Side-chain substitutions in a minibinder against a UPF0102 protein

The target was the UPF0102 protein SAMN05216343_10914, from Oscillospiraceae.

Target sequence: MSARDLGNRGEAETANYLRRRGYTLLASQWRCRFGELDLVAQDPAGTLCFVEVKLRSGTEYGLPREFVGVRKQERLRAAAACYLSTHQLDSPCRFDVAEVYTDEKHSVVRLEYLENAFE

Starting binder sequence: MVETVKGNIESVKIFVKYSDGGAKRHYAFILEELEEFLEEVKNGTEPKAEEDHRMMNEFVPYLYRQFLKEQARKQ

Nothing here was measured: every structure and every effect on binding is a computed prediction.

In round 1, the substitution M56F in helix 3 of the binder sent computed binding sharply up. The methionine had made no lasting contact with the target, whereas the phenylalanine lay against the target's loop residues R33 and F34. Binder E33 and D52 also gained salt bridges to target R33, although binder I30 lost contact with target F34. A broad, rigid ring probably covered the arginine and its aromatic neighbor better than a flexible methionine did. This variant became the working design.

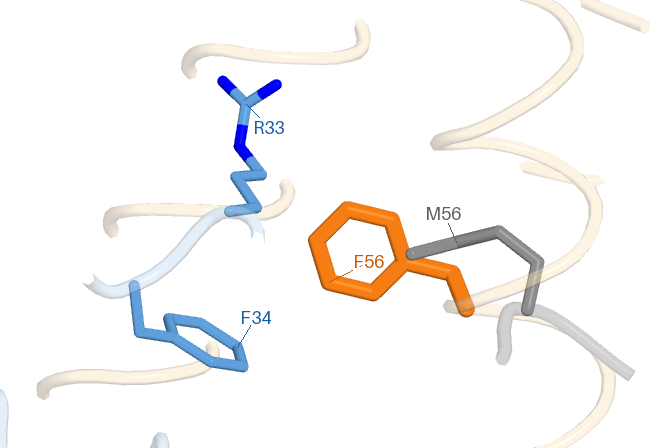
M56F, with the old side chain in gray, the new one in orange, and target residues R33 and F34 in blue. In every panel, a dashed line is a polar contact in that particular model; the discussion ignores those that don't recur across predictions.

Round 2 tested E40D in helix 2, and the predicted effect was negative. Both glutamate and aspartate formed a salt bridge with target R33. Nearby, target F34 lost its contact with binder M55 and regained the one with binder I30. An acid shorter by one methylene may have held the arginine in a position less suited to the surrounding packing, though the contacts did not settle this. The working design kept E40.

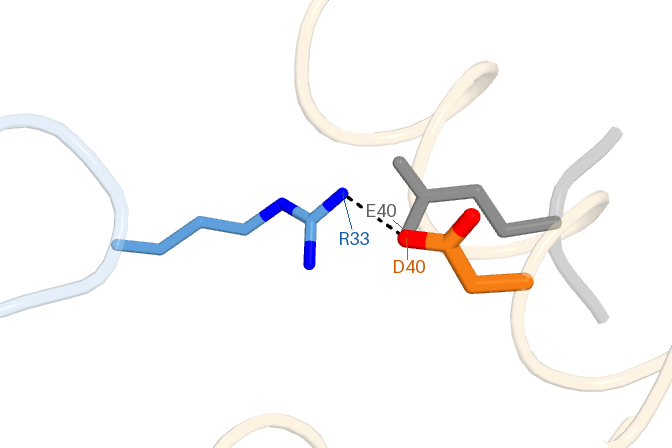
The binder's E40D substitution beside target R33.

In round 3, F59L in helix 3 was predicted to be beneficial. Leucine sat against the same target residues as phenylalanine had: F34 in the loop, and the helical A81 and C82. New hydrogen bonds appeared from binder E58 to target T86 and from binder Q66 to target D90. The smaller side chain may have filled this nonpolar patch while letting helix 3 settle more comfortably against the target. F59L joined M56F in the working design.

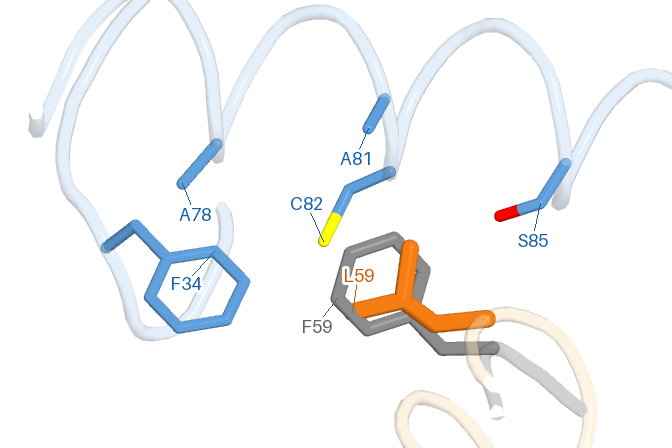
F59L among target residues F34, A78, A81, C82 and S85.

Round 4 introduced L59Q at the same position, and computed binding went down steeply. Leucine had rested on target F34, A81 and C82, but the glutamine variant could not be placed reliably on the target, so its contacts could not be read. One plausible explanation is the cost of taking a polar amide out of water and burying it against a largely nonpolar surface. Leucine stayed.

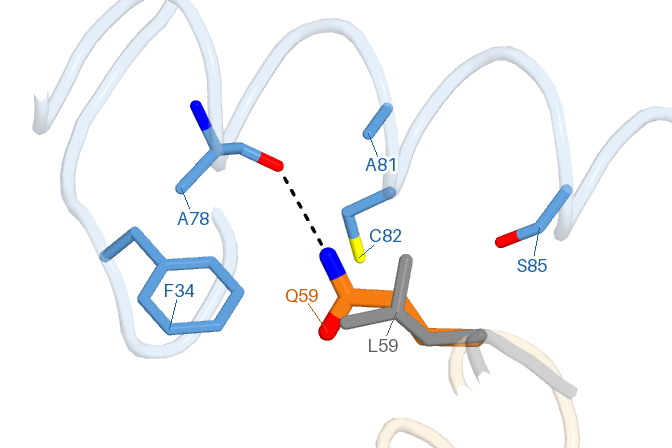
L59Q, shown with target F34, A78, A81, C82 and S85.

The substitution in round 5, Y62I in helix 3, was predicted to be strongly deleterious. Tyrosine had stretched across target A81, L84 and S85, while isoleucine reached only S85. Binder L59 also lost contact with target C82, and the hydrogen bonds from binder E58 and Q66 disappeared. The shorter, beta-branched side chain apparently could not cover the same surface as the ring, and the disturbance seemed to spread along the helix. Y62 was retained.

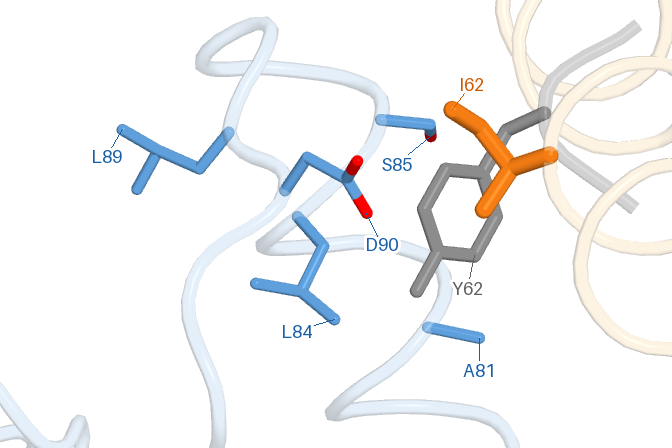
Y62I with target residues A81, L84, S85, L89 and D90.

Round 6 brought E58H in helix 3, which left computed binding about where it was. Glutamate's hydrogen bond to target T86 gave way to a contact between histidine and target S85. Either the hydrogen bond contributed little or the new contact made up for it. The substitution was not carried forward.

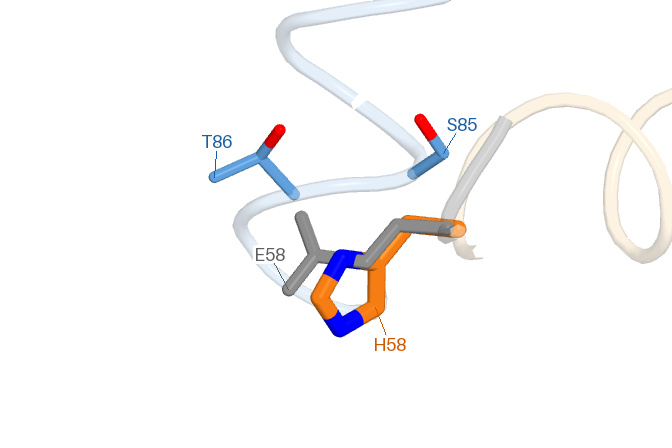
E58H next to target S85 and T86.

In round 7, L59M was predicted to be neutral. Methionine met target F34, A81 and C82 just as leucine had. Binder F29 lost its contact with target F34, and binder E58 its hydrogen bond to target T86, without an evident net cost. Being nonpolar and close to leucine in volume, methionine probably filled the site about as well. The working design kept leucine.

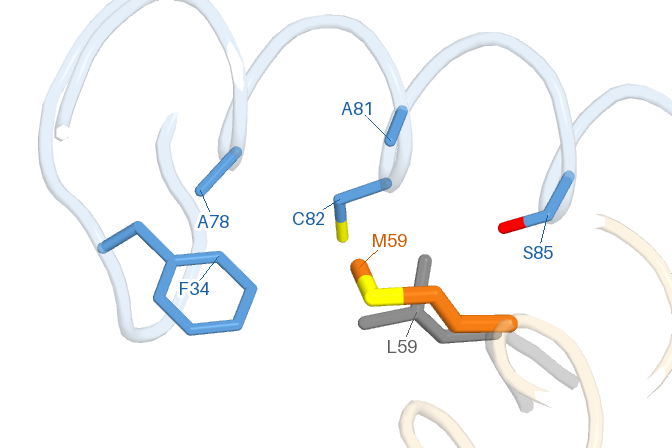
A close view of L59M and target F34, A78, A81, C82 and S85.

Round 8 tested E58S, and the predicted effect was negligible. Serine only grazed target S85 and did not replace glutamate's hydrogen bond to target T86. In helix 2, binder F29 lost contact with target R71, and the salt bridge from binder E32 to that arginine also went. That all this could be given up suggested that neither the hydrogen bond nor the R71 contacts mattered much. E58 remained.

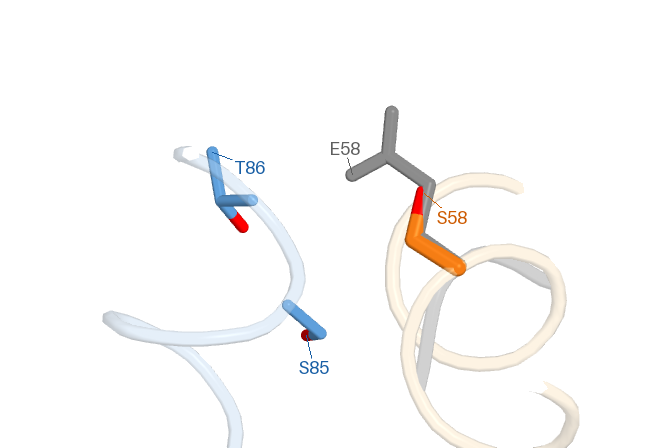
E58S alongside target residues S85 and T86.

With G22I in helix 2, the substitution of round 9, computed binding went up. Glycine, which has no side chain, had made no consistent contact, while isoleucine reached target R77 and the C-terminal E119. Both are charged at their tips, but their methylene groups offer a surface that a hydrocarbon can lie against. This added contact may explain the gain, as may replacing a flexible glycine within a helix. Binder F29 and E32 again let go of target R71. G22I entered the working design alongside M56F and F59L.

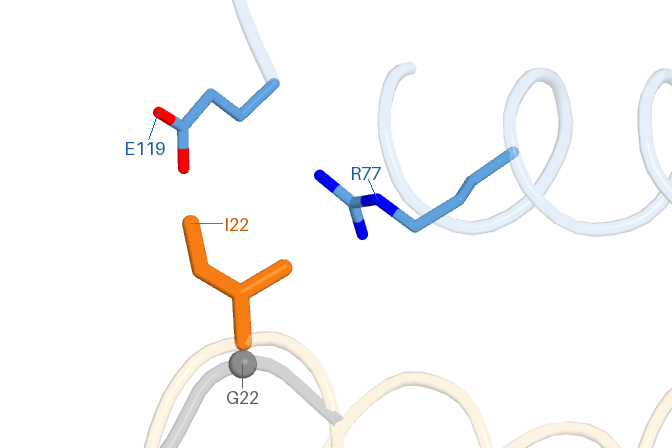
G22I with target R77 and E119.

Round 10 made the substitution F29D in helix 2, and the predicted effect was strongly negative. Phenylalanine had touched target F34, E74, R75 and A78, spanning the loop and the helical surface. Aspartate contacted only E74, which brought like charges close together, and binder I30 lost its contact with target A78. Lost nonpolar packing and electrostatic repulsion probably both contributed, and this variant could not separate them. F29 was kept.

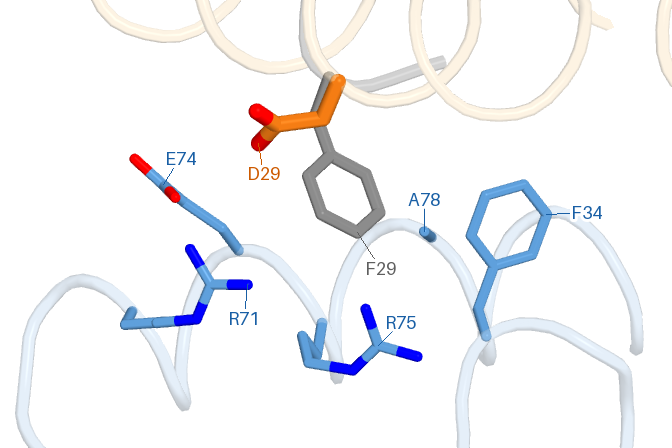
F29D among target residues F34, R71, E74, R75 and A78.

In round 11, Y62F left computed binding essentially unchanged. Phenylalanine preserved the tyrosine's contacts with target A81, L84 and S85. Set beside the isoleucine result, this suggested that the aromatic ring did the work at position 62 and the hydroxyl was dispensable. Tyrosine stayed in the working design.

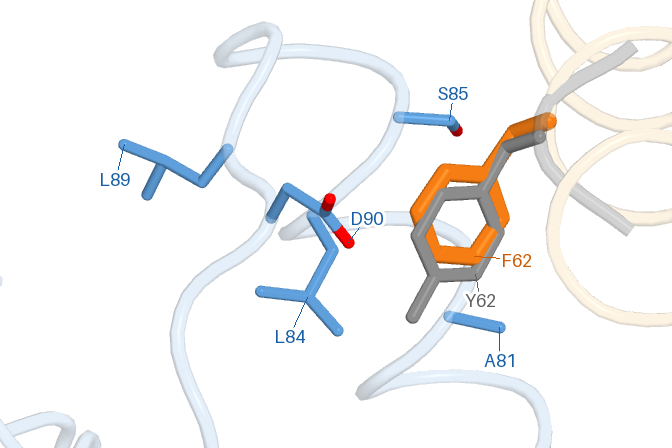
Y62F, shown with target A81, L84, S85, L89 and D90.

Round 12 introduced L59A, and computed binding went down by a large margin. The leucine's contacts with target F34, A81 and C82 vanished, leaving alanine with only a glancing touch on target S85. Nonpolar character alone was evidently insufficient here, most likely because a methyl group was too short to reach the patch. The substitution was discarded.

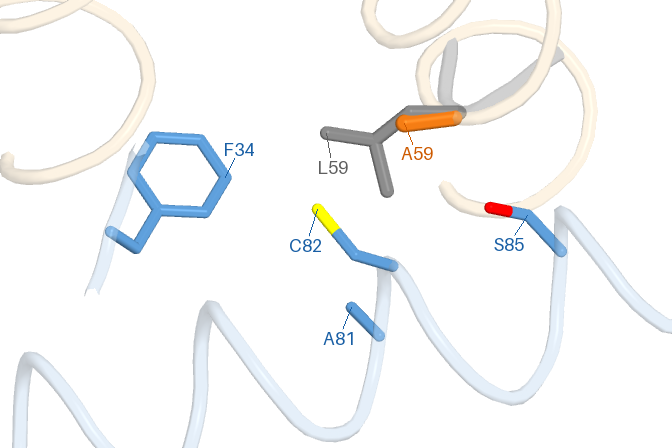
L59A beside target F34, A81, C82 and S85.

For E33A in helix 2, tested in round 13, the predicted effect was neutral. The binder's glutamate had formed a salt bridge with target R33 and leaned on target F34, and alanine kept only the F34 contact. Salt bridges near solvent often yield little net energy, because both charges give up favorable interactions with water in order to pair. Target R33 also had other acidic partners in binder E40 and D52, which may have cushioned the loss. The working design was unchanged.

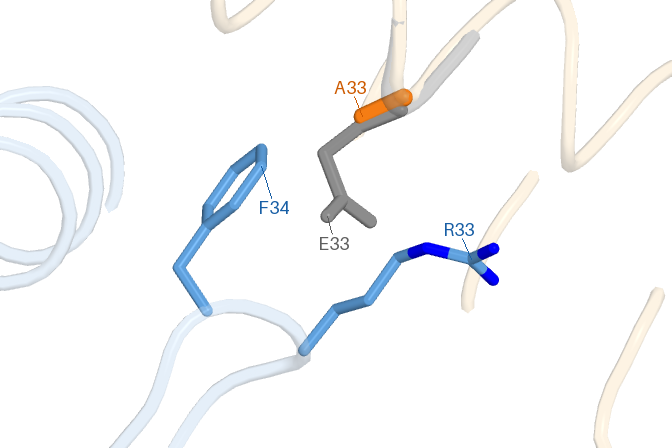
The binder's E33A substitution with the target's R33 and F34.

In round 14, E58R made no appreciable difference to computed binding. In the working design as it now stood, glutamate only skimmed target S85 and T86, and arginine lay against S85. Tolerance of a full charge reversal suggested that this position sat at the rim of the interface, with no strong electrostatic preference. Arginine was not adopted.

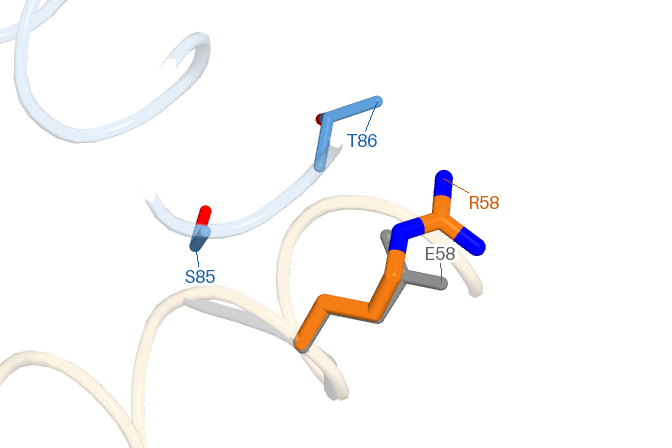
E58R near target residues S85 and T86.

Round 15 tested E40L, which was predicted to be neutral. The salt bridge to target R33 disappeared, and leucine found no stable contact in its place. The bridge therefore seemed unnecessary, so the loss with aspartate in round 2 could hardly be blamed on a weaker bridge alone. An awkwardly placed charge pair may cost more than having none, although the two variants were made from different working designs. E40 stayed.

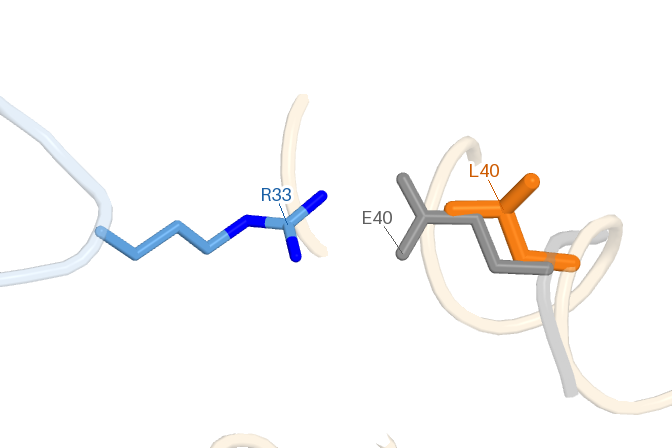
A close view of E40L and target R33.

The substitution in round 16 was L59H, and its predicted effect was strongly negative. Histidine kept the leucine's contacts with target F34, A81 and C82 and added a hydrogen bond to target S85. Elsewhere, binder H26 reached target A78, and binder F29 and E32 regained target R71. Against these gains, binder I30 lost target A78, binder Y62 lost target L84, and binder Q66 lost its hydrogen bond to target D90. The contacts alone did not account for so large a drop. As with glutamine, burying a polar group on a nonpolar patch was the likely cost, and the new hydrogen bond apparently did not repay it. Leucine was retained.

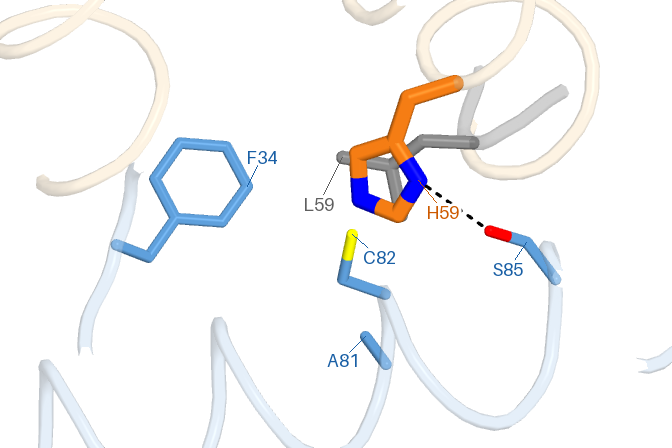
L59H with target residues F34, A81, C82 and S85.

In round 17, F29Y left computed binding about level. Tyrosine covered target F34, E74, R75 and A78 as phenylalanine had, while binder I30 lost its contacts with target F34 and A78. In contrast to aspartate, tyrosine preserved the uncharged aromatic ring, which was probably the feature that mattered. The working design kept F29.

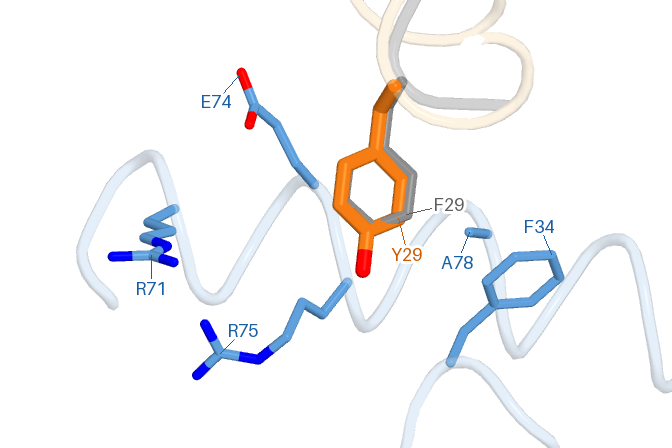
F29Y, shown with target F34, R71, E74, R75 and A78.

Round 18 introduced E58L, and the predicted effect was neutral. Leucine, like glutamate, only brushed target S85 and T86. Histidine, serine, arginine and leucine had now all fared about as well as glutamate, consistent with a side chain too lightly engaged for its chemistry to count. The substitution was not carried forward.

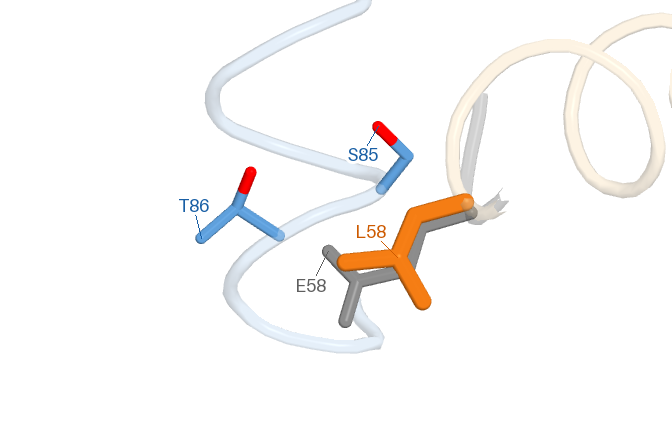
E58L beside target S85 and T86.

The best design overall was G22I/M56F/F59L. Its computed binding was far above that of the starting design, and its interface was predicted with confidence.

Final binder sequence: MVETVKGNIESVKIFVKYSDGIAKRHYAFILEELEEFLEEVKNGTEPKAEEDHRMFNELVPYLYRQFLKEQARKQ

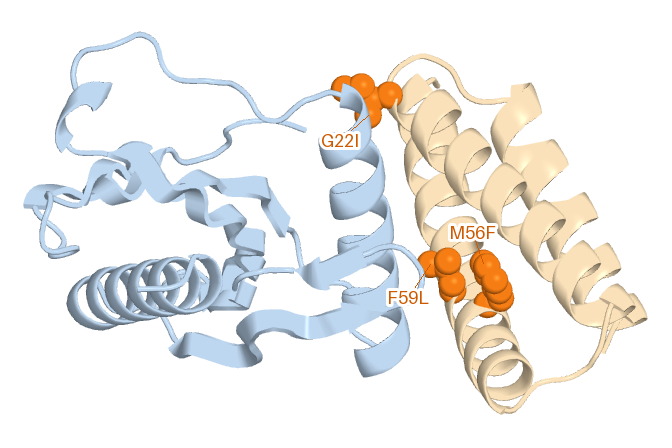
The whole final complex, with the target in pale blue, the binder in pale orange, and the substituted side chains I22, F56 and L59 as orange spheres.

Taken together, the predictions favored a binder whose helices 2 and 3 laid well-fitted nonpolar side chains over the target's R33 and F34 and its helical surface from E74 to S85. Binder position 59 was best served by a medium-sized hydrophobic residue, leucine or methionine, with phenylalanine a step behind. Aromatic rings were favored at binder positions 29 and 62, where phenylalanine and tyrosine did about equally well. Phenylalanine was much preferred to methionine at position 56, facing the target loop, and isoleucine was preferred to glycine at position 22, where it extended the interface to target R77 and E119.

The binder's charged positions that were varied mattered less in the predictions: position 58 accepted every residue tried, and the salt bridge from either E33 or E40 could be given up singly. The choices the predictions disfavored were a polar or very small side chain at 59, an aspartate at 29 next to target E74, an isoleucine in place of the ring at 62 and, less severely, a shortened acid at 40.